Stepwise mutation of a minibinder against fluorescence recovery protein

The target was fluorescence recovery protein from Pseudanabaena.

Target sequence: MQVMNAGWTQVEEEVARKAFDIAYKREINALIDSVRSKASCLNEIEDMWHLHDFLSVKRHEVDGRYDYNLPMLVFVFAGLIKDGWITVNELEGLNSDKIAKIMALSYM

Starting binder sequence: SELDFERAIKEAPRELRERAFRAVDEAKKLPKEKQREYLRKAGERIFEEVVKSLMAKVAKVKNPSPRVEKYLKAIKEKMKERLELYLVGGLILQ

All structures and effects were computed rather than measured, with each effect derived by comparing predicted interfaces.

In step 1, F21M+V68S+L93F weakened the predicted association relative to the starting design, which remained the current lead. Binder F21 had rested against target M72 and F75, and binder L93 against target V74, F75 and K101, while binder V68 had no stable contact. The variant could not be placed reliably, so disruption of this largely hydrophobic patch was only an inference.

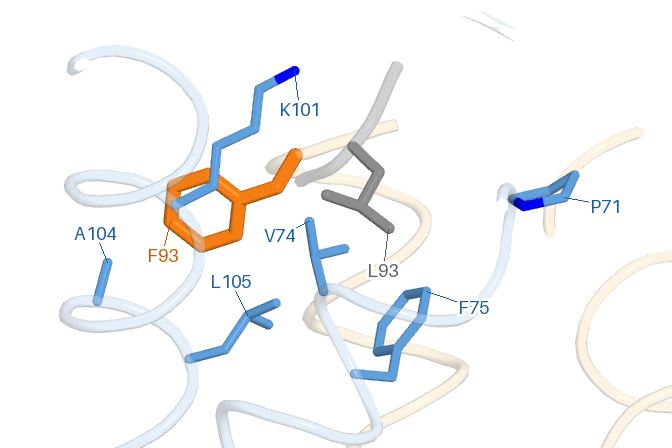
L93F, with the old side chain in gray, the new one in orange and target residues including V74, F75 and K101 in blue. Throughout, dashed lines are the polar contacts of just the one model drawn; the description keeps to bonds found in a majority of the models.

For R82E in step 2, predicted binding was lower. Binder R82, in helix 3, had hydrogen-bonded to the backbone of target E61 and lain against G64. Glutamate, which cannot donate such a bond, made no lasting contact. Binder I9 and P13 also lost interactions with target H60, suggesting that the arginine helped seat helix 1.

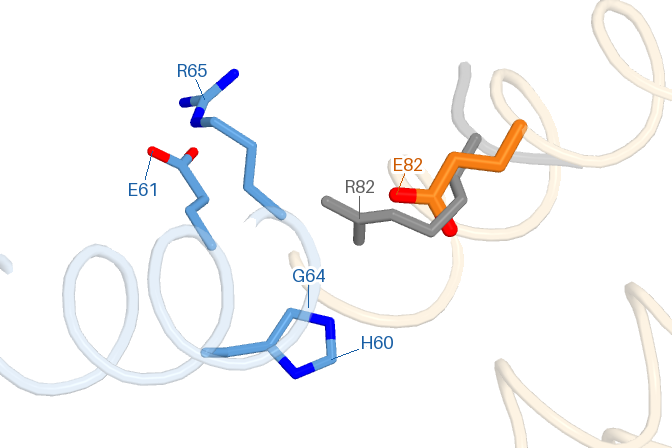
R82E beside target H60, E61, G64 and R65.

Step 3 evaluated R17H+K78H, which was predicted to bind more weakly than the current lead. Binder R17 and K78 had formed salt bridges with target D67 and E61, respectively. Histidine is shorter and mostly neutral, and probably replaced them poorly, although the new pose was uncertain.

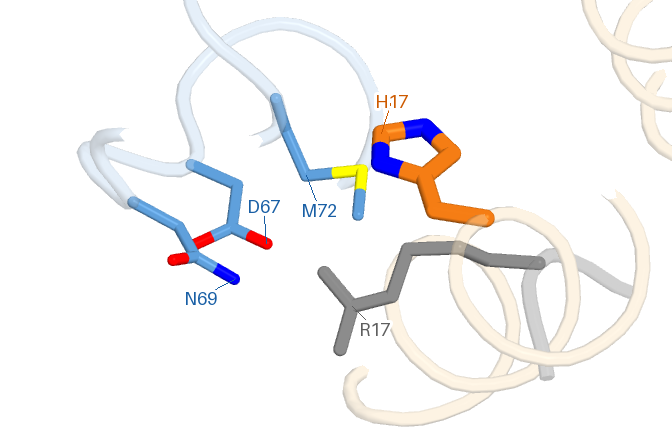
R17H beside target D67, N69 and M72.

In step 4, R67S+L85V weakened the modelled association. Binder R67 had formed salt bridges with target E46 and D53 and leaned on W49 and H50, while binder L85 touched target F75 and M108. No reliable pose emerged, but both shorter side chains may have fallen short of these partners.

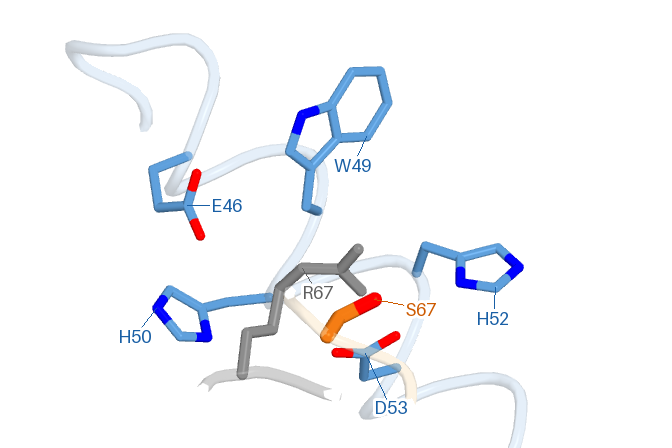
R67S, overlaid on the earlier design's pose, beside target E46, W49, H50 and D53.

For K10R+M79H in step 5, predicted binding was much lower. Binder K10 had sat near the similarly charged target R59, and binder M79 had only grazed target H60. Arginine kept the positive charge, and the old contacts did not explain so large a loss or the uncertain new pose.

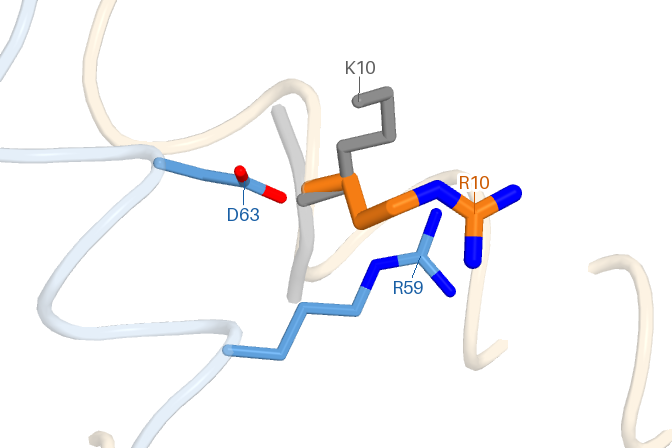
K10R beside target R59 and D63.

Step 6 evaluated A74L, which was expected to bind more weakly than the current lead. Both side chains contacted target V57, but binder R82 lost its hydrogen bond to the backbone of target E61. The added bulk may have shifted helix 3.

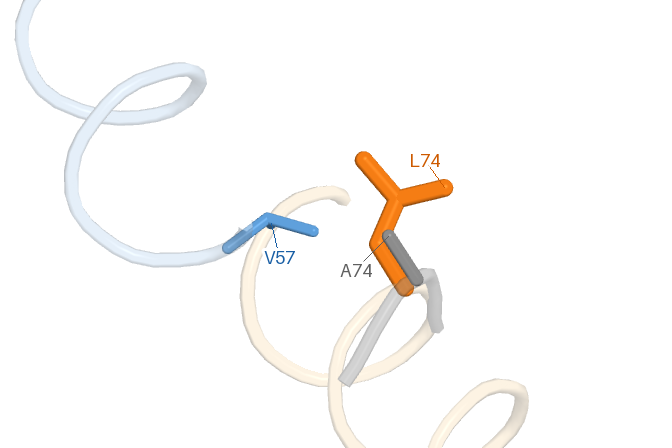
A74L beside target V57.

In step 7, Y71R+E77F+L85K greatly weakened the predicted association. Binder Y71 had lain across target D53, S56 and V57, hydrogen-bonding to S56, whereas binder E77 had no regular partner. A charge at binder position 85 plausibly suited target F75 and M108 poorly, but the pose was unresolved and no mutation could be singled out.

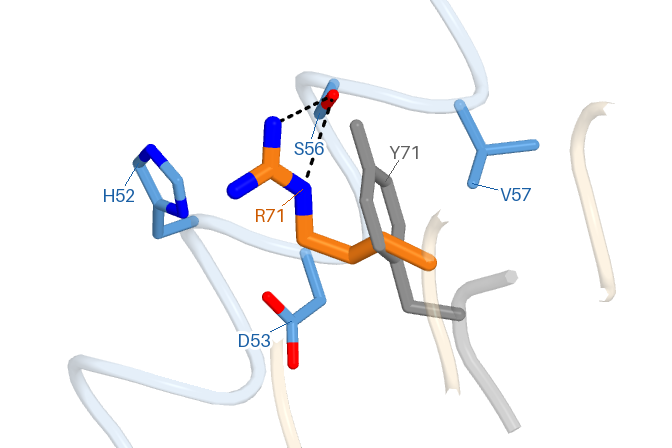
Y71R beside target D53, S56 and V57.

For I9F+I75V in step 8, computed binding was lower. Both binder isoleucines had pressed against target H60, with I9 also hydrogen-bonding to it through the backbone. Enlarging one and shortening the other may have spoiled this fit, though the variant could not be positioned with confidence.

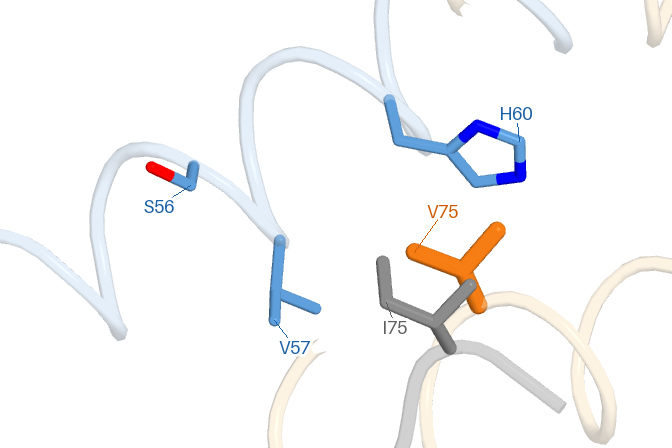
I75V beside target S56, V57 and H60.

Step 9 evaluated A12L+R82K, which was predicted to bind more weakly than the current lead. Binder A12 had only brushed target H60. Leucine may have crowded that spot, or lysine may have failed to reproduce arginine's hydrogen bonding to target E61 despite keeping the charge. An unreliable pose left both possibilities open.

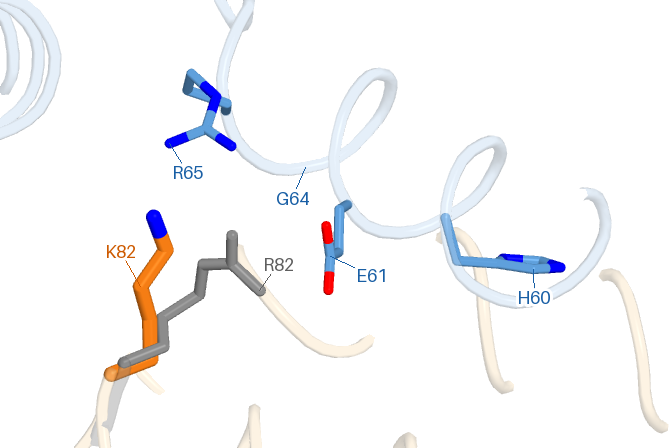
R82K beside target H60, E61 and G64.

In step 10, I9H+L85T+G89I sharply weakened the modelled association. Binder I9 and L85, hydrophobic partners of target H60 and F75 respectively, became more polar. Binder G89, previously just within reach of target F75 and L105, gained a branched side chain. Lost packing or crowding could have contributed, but the new contacts were undetermined.

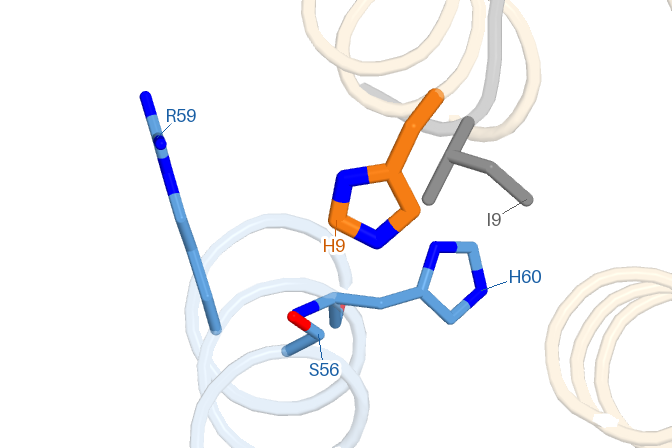
I9H beside target S56, R59 and H60.

For F21Y+I75F+R82K in step 11, predicted binding was much lower, and the starting design remained the current lead. The mutations added a hydroxyl near target M72 and F75, added bulk near target V57 and H60, and again removed binder R82. No dependable pose was found, and their effects could not be separated.

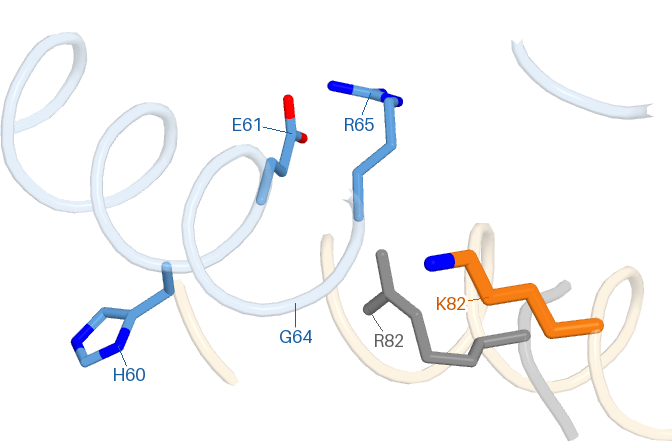
R82K with target H60, E61, G64 and R65.

Step 12 evaluated K10Y+F21V+L93M, which was predicted to bind more strongly and became the current lead. Unlike the lysine, binder Y10 carried no charge to repel target R59; it lay against target R59 and H60 and hydrogen-bonded to S56. Binder V21 lost the contacts with target M72 and F75, while binder M93 kept target V74 and F75 but not K101. Binder R82 gained a hydrogen bond to the backbone of target G64. The tyrosine offered a plausible explanation, but was never tested alone.

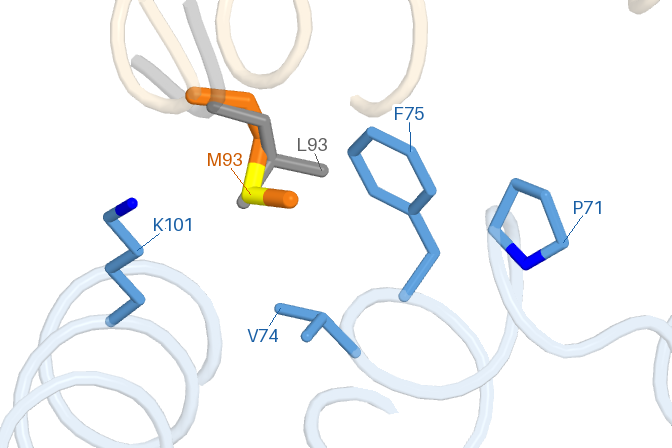
L93M beside target V74, F75 and K101.

In step 13, I9F+P13K+I92R greatly weakened the predicted association relative to the current lead. Binder I9 and P13 had both contacted target H60, with P13 also meeting target G64, while binder I92 had skimmed target K101 and L105. Crowding around target H60 or repulsion from K101 was conceivable, although the pose was uncertain.

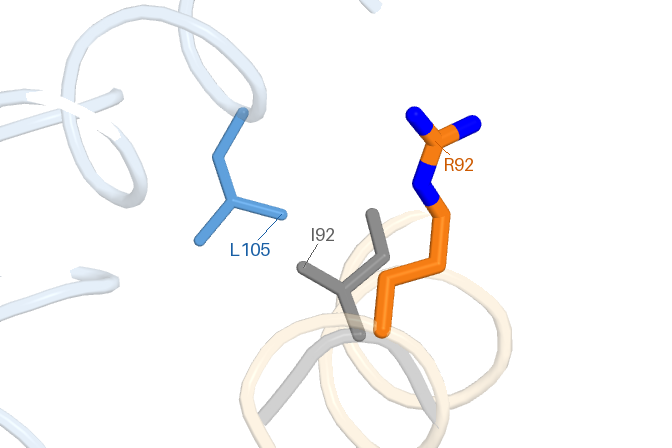
I92R, overlaid on the earlier design's pose, beside target L105.

For Y10K+Y71R in step 14, computed binding was much lower. Binder K10 again placed a positive charge near target R59. Binder R71 kept the hydrogen bond to target S56 and gained a salt bridge with D53, but no longer touched V57. Binder I75 also lost target V57, and binder R67 lost target H50. The new salt bridge apparently could not make up for removing both tyrosines.

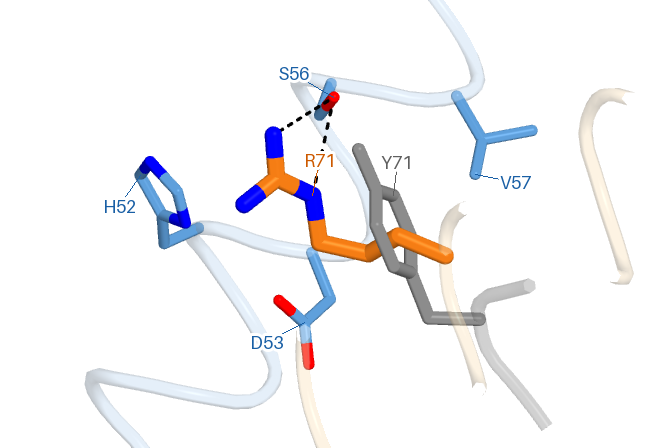
Y71R with target H52, D53, S56 and V57.

Step 15 evaluated A74Y, which was expected to bind far more weakly than the current lead. A large ring replaced the binder methyl group facing target V57, and the variant had no well-defined placement. Together with A74L, this suggested that the site had little spare room.

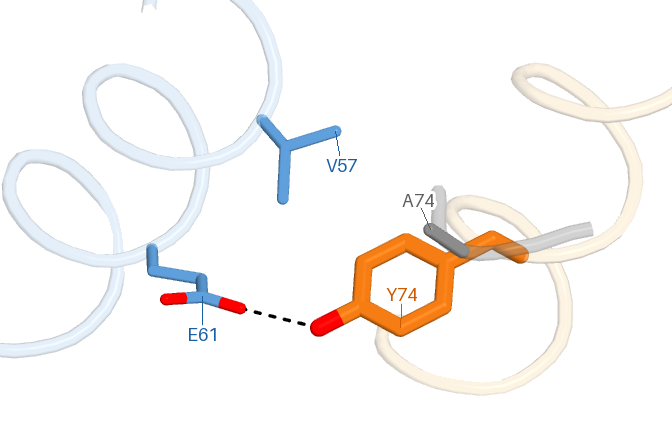
A74Y beside target V57 and E61.

In step 16, L85Y+I92W strengthened the predicted association, and both mutations were carried forward. Binder L85 had contacted target F75, L105 and M108; tyrosine kept only F75 but added a hydrogen bond to its backbone. Binder W92 rested on target A104 and L105, where isoleucine had made only marginal contact with the target. Elsewhere, binder R14 gained a salt bridge with target D67, binder V21 reached target M72, and binder M93 lost target V74. Either aromatic residue could have driven the gain.

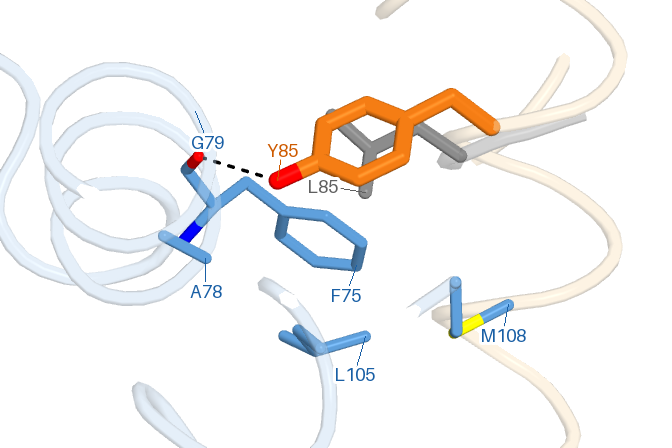
L85Y beside target F75, L105 and M108.

For M93I in step 17, predicted binding was much higher, and the variant became the current lead. Both side chains contacted target F75, K101 and L105, and binder W92 lost target A104, so the contacts did not explain the gain. The less flexible, branched isoleucine may have fitted the same surface more snugly.

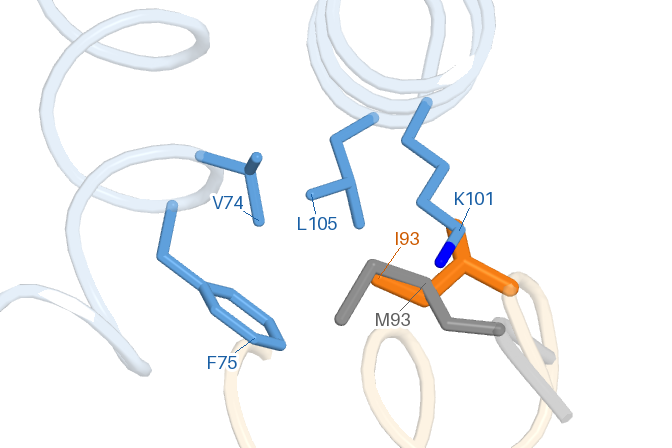
M93I beside target V74, F75, K101 and L105.

The best design overall carried K10Y+F21V+L85Y+I92W+L93I. It had a confidently modelled interface and was predicted to bind far more strongly than the starting design.

Final binder sequence: SELDFERAIYEAPRELRERAVRAVDEAKKLPKEKQREYLRKAGERIFEEVVKSLMAKVAKVKNPSPRVEKYLKAIKEKMKERLEYYLVGGLWIQ

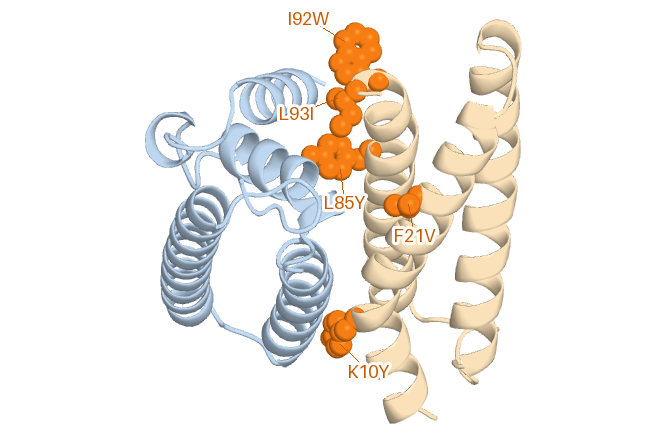
The final complex, with the target in pale blue, the binder in pale orange and side chains that differ from the start as orange spheres.

Overall, the predictions favored hydrophobic and aromatic packing around target S56, V57 and H60, supplied by binder I9, Y10, P13, Y71 and I75, with both tyrosines hydrogen-bonding to target S56. Basic binder residues met the target's acids: R14 and R17 at target D67, R67 at target E46 and D53, and R82 at target E61, where it also bonded to the backbone. The target patch of M72, F75, L105 and M108 was covered by binder V21, Y85, Y86, V88 and I93. Binder W92 was retained but was not a steady contact in the final model.

Single mutations gave the clearest predicted preferences in the binder: isoleucine over methionine at 93, arginine over glutamate at 82, and alanine over bulkier residues at 74. Less certainly, because the mutations came in groups, the predictions disfavored a positive charge facing target R59, reshaping the isoleucines around target H60, removing the binder's salt bridges, and placing smaller or charged residues at binder position 85.